Side-chain swaps in a minibinder against a phage gp6-like head-tail connector protein

This site on a bacterial protein of the phage gp6-like head-tail connector family posed a mixed chemical problem. Its helices and loops set oily and aromatic side chains among charged ones, mostly acids, and covering such a surface means taking water away from both kinds.

Target sequence: MTLEQLKLHMHVTHSMEDPLIEMYMRWAESEIKDSVYPDDDTRNEEFFKDNSIFERGVFLLTSHYFQNRYAYSDIDYHDVPDGVLGAIQKLRGAYPYES

Starting binder, 94 residues: SLLAMKYKAKIRLYRLIEERAKMILAEVRQPGANKKKIKKQIQILIDAVASSPEEKKEYEKLLKEEKFEEVLKLIEKKAKDEAQKNLEMYEKLQ

In silico complex, binder last:
């Protein structure tokens, strides 16, 4: 998923906040992967490549972080949207625990 | 104005980086901290905060040496200084 695709979804037409959006996107990717399977030497990283469910989850969670960037408290401790939880559940069900 | 919006966007960015660095620092100090996760989180902050390739290389060297507290404190200071600089520029426009 690209920054430009994400900006189109969030209706952001300027580049003034590109560093912030990219930072949120990278956090969202890490949080979703770690919620599916712990980031250790055994995690199948190929499972997430070109995975539309993963990309949608990252999309939704990044948008959530961005929409809540003005919130008083730390954004990482906010409840995740239901769409993100659904994506994580589907990814957990599809994850190849056996090699 | 567009210039005022630019300064406000930078202030928001740097304040978030500062807050994040403090949170990761607290996580590093807890027993059983996940070093691989912490390295990824710090790298994200380095990429956002560094003003030049040379500064980025300095931060990344500390991260590779697993000097987590040292690099986080440098990131926090850099972010705080940049946020203050942009705040002062914003206030001059008022």
């Amino acid at each position: 998923m690209t920054l430009e695709q994400l900006k189109l979804h969030m209706h952001v037409t300027h580049s003034m906040e590109d560093p912030l959006i990219e930072m949120y996107m990278r956090w969202a990717e890490s949080e979703i992967k770690d919620s599916v399977y712990p980031d250790d030497d055994t995690r199948n990283e190929e499972f997430f490549k070109d995975n539309s469910i993963f990309e949608r989850g990252v999309f939704l969670l990044t948008s959530h972080y961005f929409q809540n960037r003005y919130a008083y408290s730390d954004i990482d401790y906010h409840d995740v949207p239901d769409g993100v939880l659904g994506a994580i559940q589907k990814l957990r069900g599809a994850y190849p625990y056996e090699s | 104005s567009l210039l005022a919006m630019k300064y406000k966007a930078k202030i928001r960015l740097y304040r978030l980086i500062e807050e994040r660095a403090k949170m990761i620092l607290a996580e590093v100090r807890q027993p059983g901290a996940n070093k691989k996760k912490i390295k990824k989180q710090i790298q994200i902050l380095i990429d956002a905060v560094a003003s030049s390739p040379e500064e980025k290389k300095e931060y990344e060297k500390l991260l590779k040496e697993e000097k987590f507290e040292e690099v986080l404190k440098l990131i926090e200071k850099k972010a705080k200084d940049e946020a203050q600089k942009n705040l002062e520029m914003y206030e001059k426009l008022q």

All structures were computed, and each effect on binding reflects a prediction model's judgment of the interface rather than a measurement. Every mutant was made from and compared with the baseline, the best design up to that point, and its swaps were carried forward only where stated.

The first mutant combined M5I, E19Q and K37L. Binder Met5 had rested on target Met16, Glu19 had no regular partner, and Lys37 grazed target Glu31 and Asp34. Predicted binding was about unchanged. Ile5 met target Glu17, Gln19 hydrogen-bonded to target Asp74, and binder Arg12 lost its salt bridge to Glu17, so gains and losses may have cancelled.

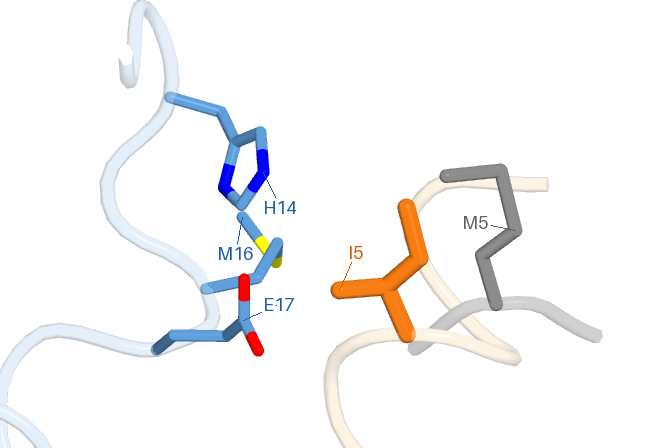
M5I near target His14, Met16 and Glu17, with the old side chain gray, the new one orange and target residues blue. Here and below, any dashes link polar atoms that lie close in one sampled model; the text goes by what most predictions agree on, which may be fewer bonds.

R20K replaced a first-helix arginine that lay against target Trp27 and paired with target Asp76. The mutant came out level in silico. Lys20 kept the ring contact without the salt bridge, suggesting that another long, positive side chain could serve in this baseline.

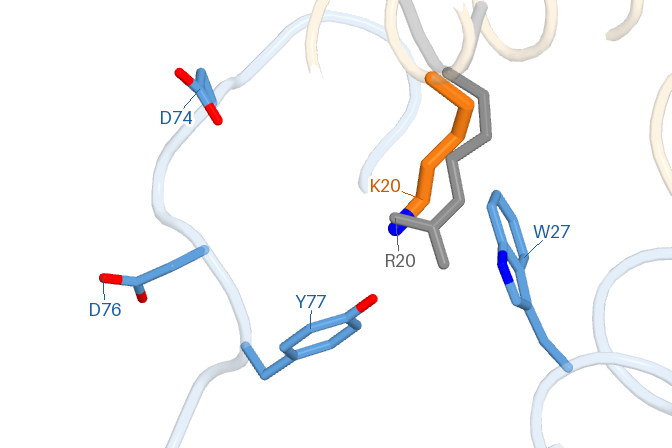
R20K with target Trp27, Asp74, Asp76 and Tyr77.

R12I, K37E and A48W came together. Binder Arg12 had engaged target Glu17 and Tyr70, Lys37 brushed the two target acids, and Ala48 just reached target Met23. The mutant underperformed badly in silico. It could not be placed reliably on the target, leaving no contacts to explain the loss, although a glutamate facing acids could have contributed.

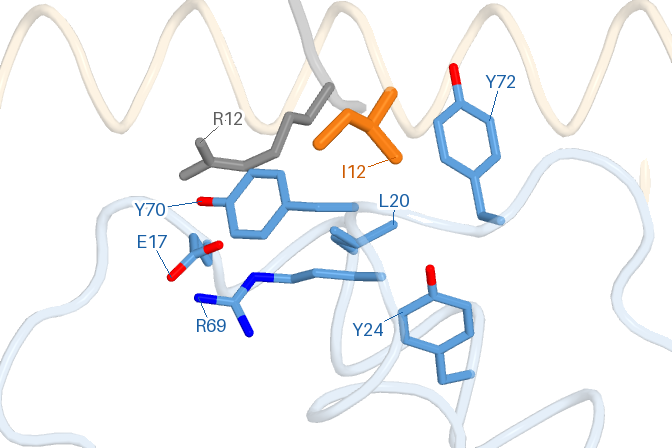
R12I with target Glu17, Arg69 and Tyr70.

Another mutant carried L13M, R20V and K37I. Binder Leu13 had sat on target Pro19 and Leu20, Arg20 met target Trp27 and Asp76, and Lys37 was scarcely engaged. Binding was predicted to be far worse. No dependable binding arrangement emerged, and the swaps' effects could not be separated.

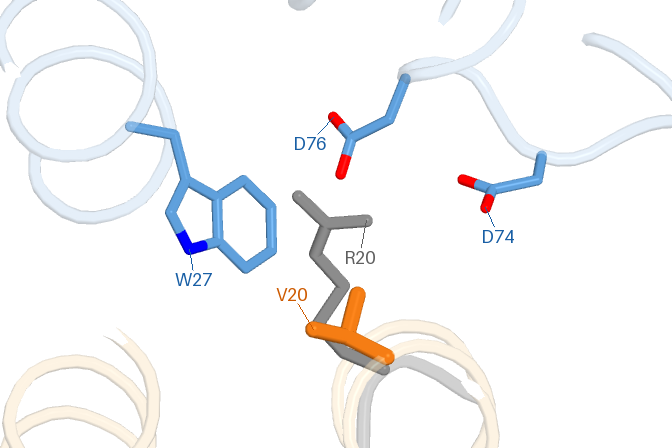
R20V laid onto the baseline's pose, beside target Trp27, Asp74 and Asp76.

Q41K changed a second-helix glutamine that had no lasting target contact. It was predicted to strengthen binding and became the baseline. Lys41 lay along target Trp27 and formed a salt bridge with target Glu31. Lysine probably suited this spot because its hydrocarbon stem could cover the ring while its charged tip reached the acid.

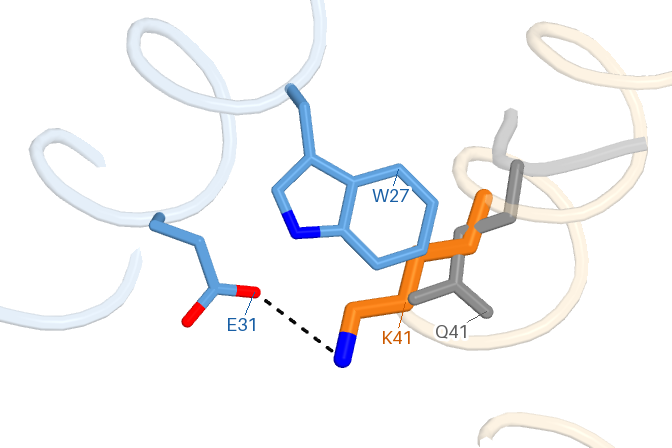
Q41K with target Trp27 and Glu31.

K6A, R20M and K41L followed. Binder Lys6 had skimmed target Met16, Arg20 leaned on target Met23 and Trp27, and Lys41 joined Trp27 and Glu31. This mutant came out behind in the prediction. Met20 and Leu41 preserved the nonpolar contacts, but leucine could not pair with Glu31, which turned to binder Lys37. Lost positive charge was a plausible cause, though no swap was isolated.

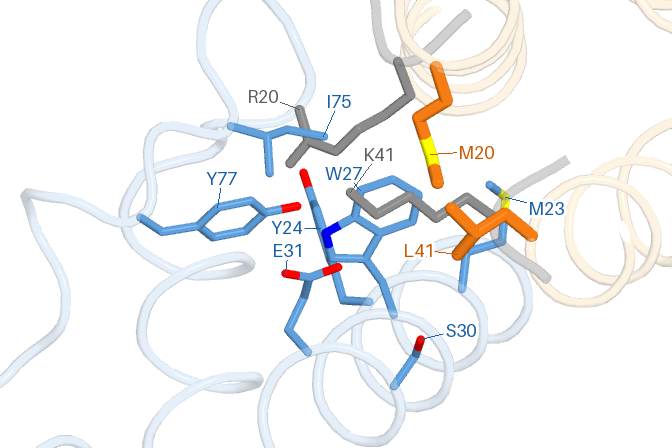
R20M and K41L with target Met23, Trp27 and Glu31.

L13M alone altered the first-helix leucine resting on target Pro19 and Leu20. It was predicted to weaken binding greatly. Met13 touched target Leu20 and Met23, and the binder shifted, breaking the contacts of its Met5 and Arg12 with target Met16 and Tyr70. The longer, unbranched hydrophobic chain may have drawn the helix out of position.

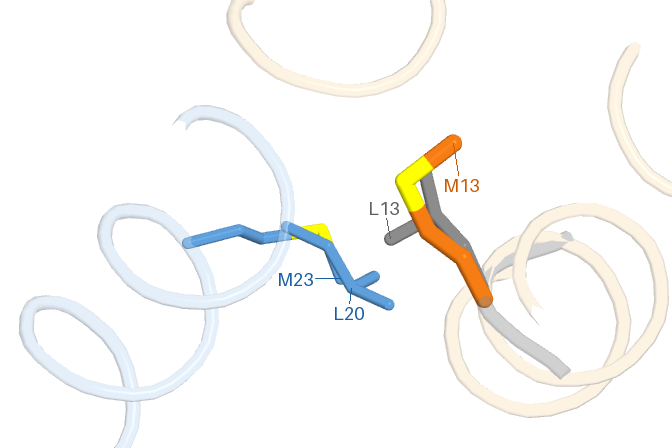
L13M near target Leu20 and Met23, with the old binder laid onto the new pose.

K37R exchanged the second-helix lysine that only grazed target Glu31 and Asp34. The mutant outperformed the baseline by a wide margin in silico and replaced it. Arg37 formed salt bridges with both acids, probably because its broad guanidinium group could span them. Binder Lys40 gave up Asp34, while binder Arg20 and Asn34 gained hydrogen bonds to target Tyr77 and the target Asp39 backbone, respectively.

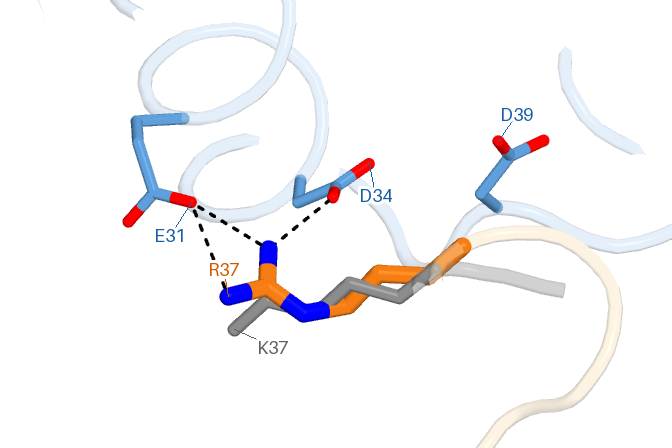
K37R with target Glu31, Asp34 and Asp39.

R12E reversed the charge of a first-helix residue that touched target Leu20, Arg69 and Tyr70 and hydrogen-bonded to the Arg69 backbone. The mutant was predicted to bind worse. Glu12 paired with Arg69 and hydrogen-bonded to Tyr70, but sat close to target Glu17. That repulsion, along with binder Arg20 losing target Tyr77, may have outweighed the gains.

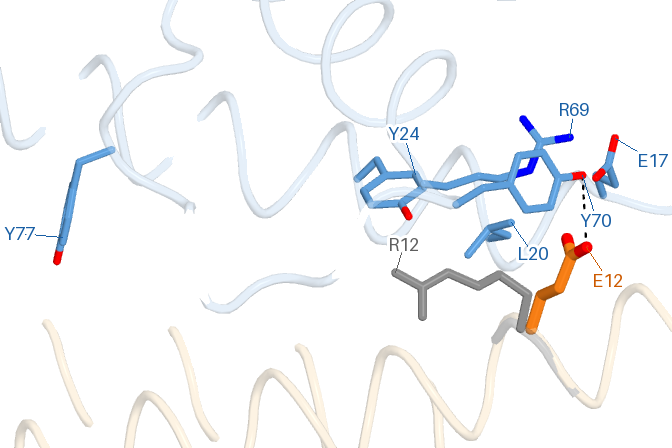
R12E with target Glu17, Arg69 and Tyr70.

R20M removed the arginine that now lay on target Met23, Trp27 and Tyr77 and hydrogen-bonded to the tyrosine. The prediction put it far behind. Methionine retained the first two partners but lost Tyr77, implying that nonpolar contact could not replace the charged tip.

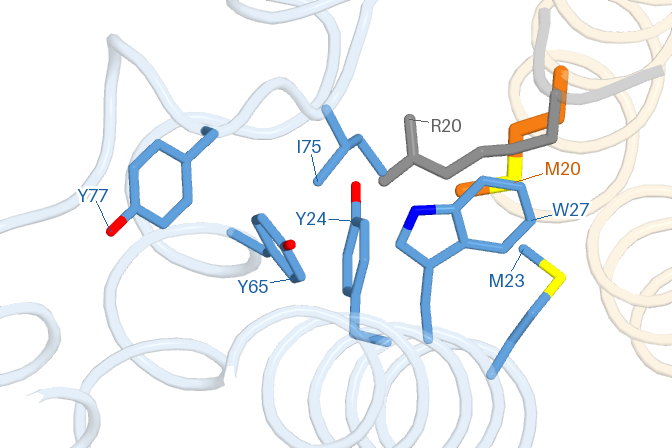
R20M with target Met23, Trp27 and Tyr77.

K6A, L16M and K36R spanned both helices. Binder Lys6 had touched target Met16, Leu16 covered target Leu20, Met23 and Tyr24, and Lys36 paired with Asp39 and Asp41 in a target loop. The computed result was essentially a tie. Ala6 hardly reached its partner, but binder Met16 kept leucine's contacts and Arg36 kept both salt bridges, so the essential chemistry probably survived.

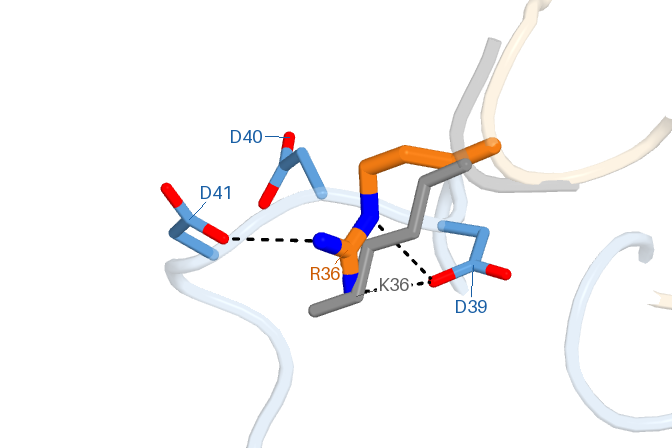
K36R with target Asp39, Asp40 and Asp41.

R12N shortened the side chain lying against target Leu20, Arg69 and Tyr70. Predicted binding held steady. Asn12 retained only Tyr70, which suggested that arginine was dispensable here and that glutamate's earlier penalty arose from its negative charge.

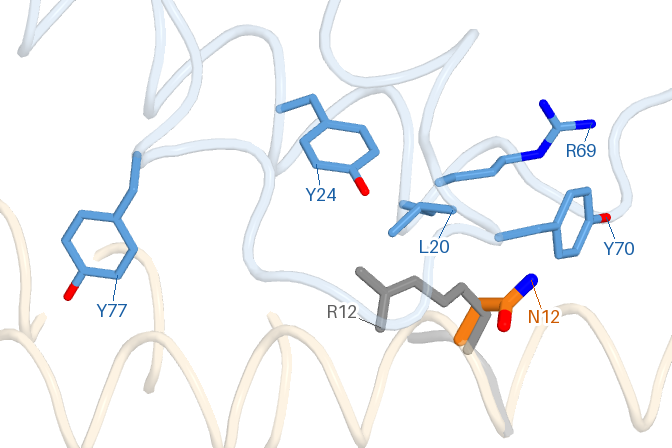
R12N with target Leu20, Arg69 and Tyr70.

R20I put a branched hydrocarbon in place of the arginine contacting target Met23, Trp27 and Tyr77. It underperformed severely in silico. Ile20 reached only Trp27, and binder Asn34 lost its hydrogen bond to the target loop. Isoleucine apparently lacked the reach and charge shared by arginine and lysine.

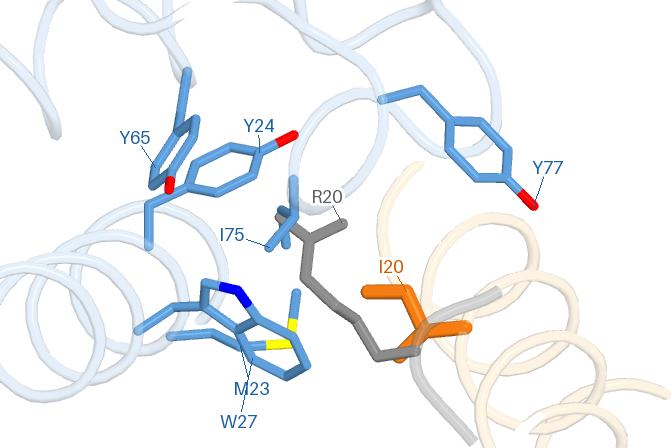
R20I with target Met23, Trp27 and Tyr77.

L13E, I24V and K40T were tried together. Binder Leu13 had rested on target Pro19 and Leu20, and Ile24 on target Trp27, while Lys40 paired with target Asp39 and Glu45 close to target Arg43. The mutant came out ahead in the prediction, and all three swaps entered the baseline. Val24 stayed on Trp27, Glu13 and Thr40 made only glancing contacts, and binder Arg20 paired with target Asp76. Relief of repulsion from Arg43 may have helped, but no single swap could be credited.

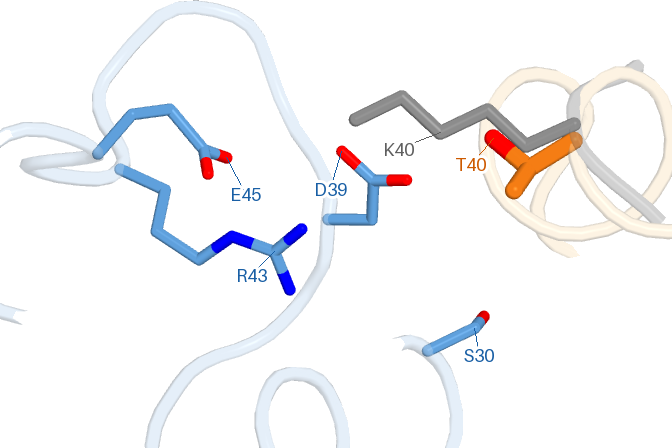
K40T with target Ser30, Asp39, Arg43 and Glu45.

I44D changed the second-helix isoleucine seated among target Met23, Arg26 and Trp27. Binding was predicted to weaken sharply. No trustworthy complex was obtained, probably because a short, charged side chain is costly to bury against methionine and tryptophan.

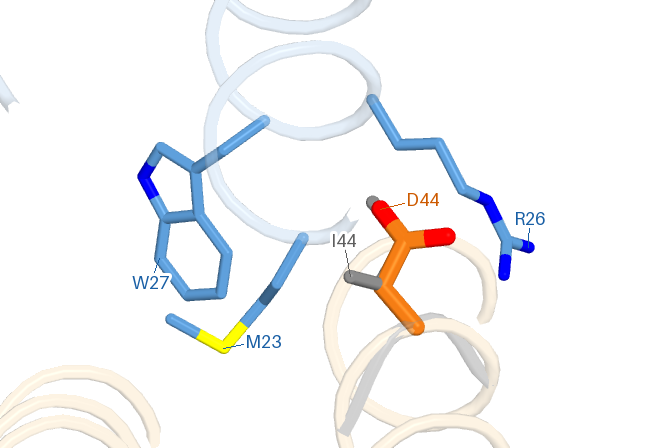
I44D laid onto the baseline's pose, beside target Met23, Arg26 and Trp27.

K6M accompanied R20M and K41L in the next mutant. Binder Lys6 had touched target Met16, Arg20 engaged target Tyr24, Trp27 and Asp76, and Lys41 met target Trp27, Ser30 and Glu31. It was predicted to bind much worse. Met6 made little contact, while Met20 and Leu41 stayed on Trp27 without the salt bridges or the Ser30 hydrogen bond. Those polar losses were the likely cause.

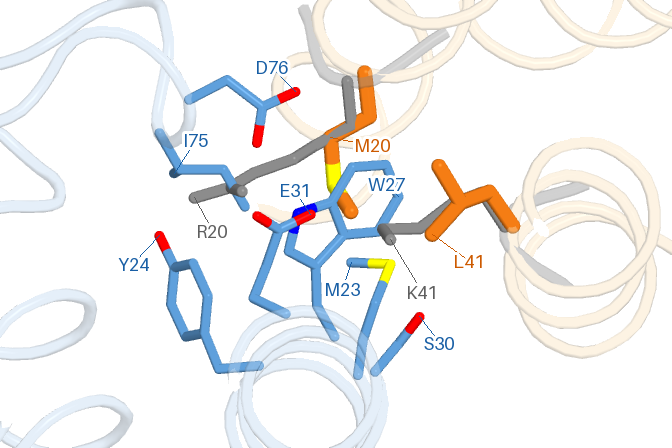
R20M and K41L with target Trp27, Ser30, Glu31 and Asp76.

K6L, M23N and K41S altered the same two lysines, with their contacts to target Met16, Trp27, Ser30 and Glu31, plus binder Met23, which brushed target Asp76. The mutant fell far behind in silico. Its placement was too uncertain to read contacts. Serine's inability to span Trp27 and Glu31 was one possible reason, though the other swaps may have mattered.

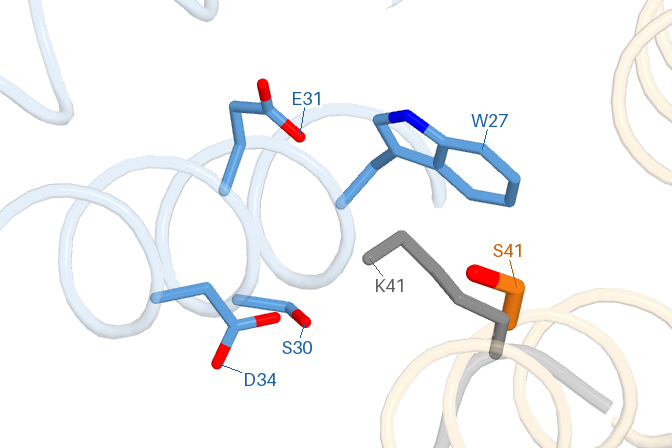
K41S with target Trp27, Ser30, Glu31 and Asp34.

The best design overall carried L13E, I24V, K37R, K40T and Q41K. Its interface was modelled with confidence, and it was predicted to bind far better than the start.

Final binder sequence: SLLAMKYKAKIREYRLIEERAKMVLAEVRQPGANKKRIKTKIQILIDAVASSPEEKKEYEKLLKEEKFEEVLKLIEKKAKDEAQKNLEMYEKLQ

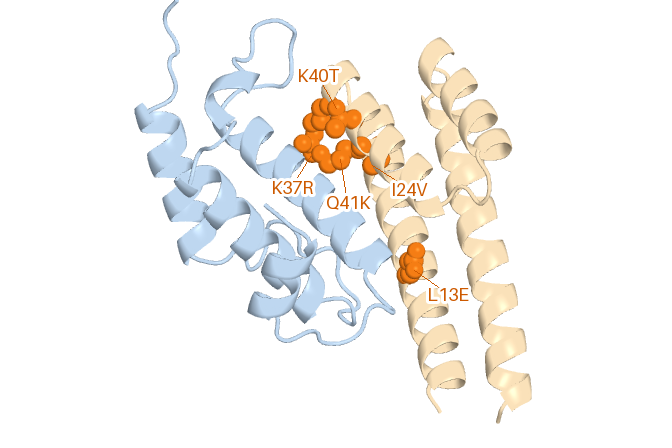
The final complex, with the target pale blue, the binder pale orange and side chains that differ from the start as orange spheres.

The predictions favored a binder that surrounded target Trp27 with hydrocarbon and offered long, positive side chains to the nearby acids. Single swaps supported binder Arg37 against target Glu31 and Asp34, Lys41 across target Trp27 and Glu31, and Arg20 between target Trp27 and the Asp76–Tyr77 loop, where lysine also served in the starting design. Binder Ile44 supplied nonpolar contact around target Met23 and Trp27, alongside binder Val24, Leu45 and Ala48. Binder Lys36 met the acidic target loop around Asp41, and binder Asp47 paired with target Arg26, though neither was tested alone.

On the binder, position 12 tolerated asparagine, and combined mutants accommodated Glu13, Met16, Arg36 and Thr40. The predictions disfavored purely hydrophobic residues at 20, glutamate at 12, aspartate at 44 and methionine at 13, as well as every combination that removed Lys41.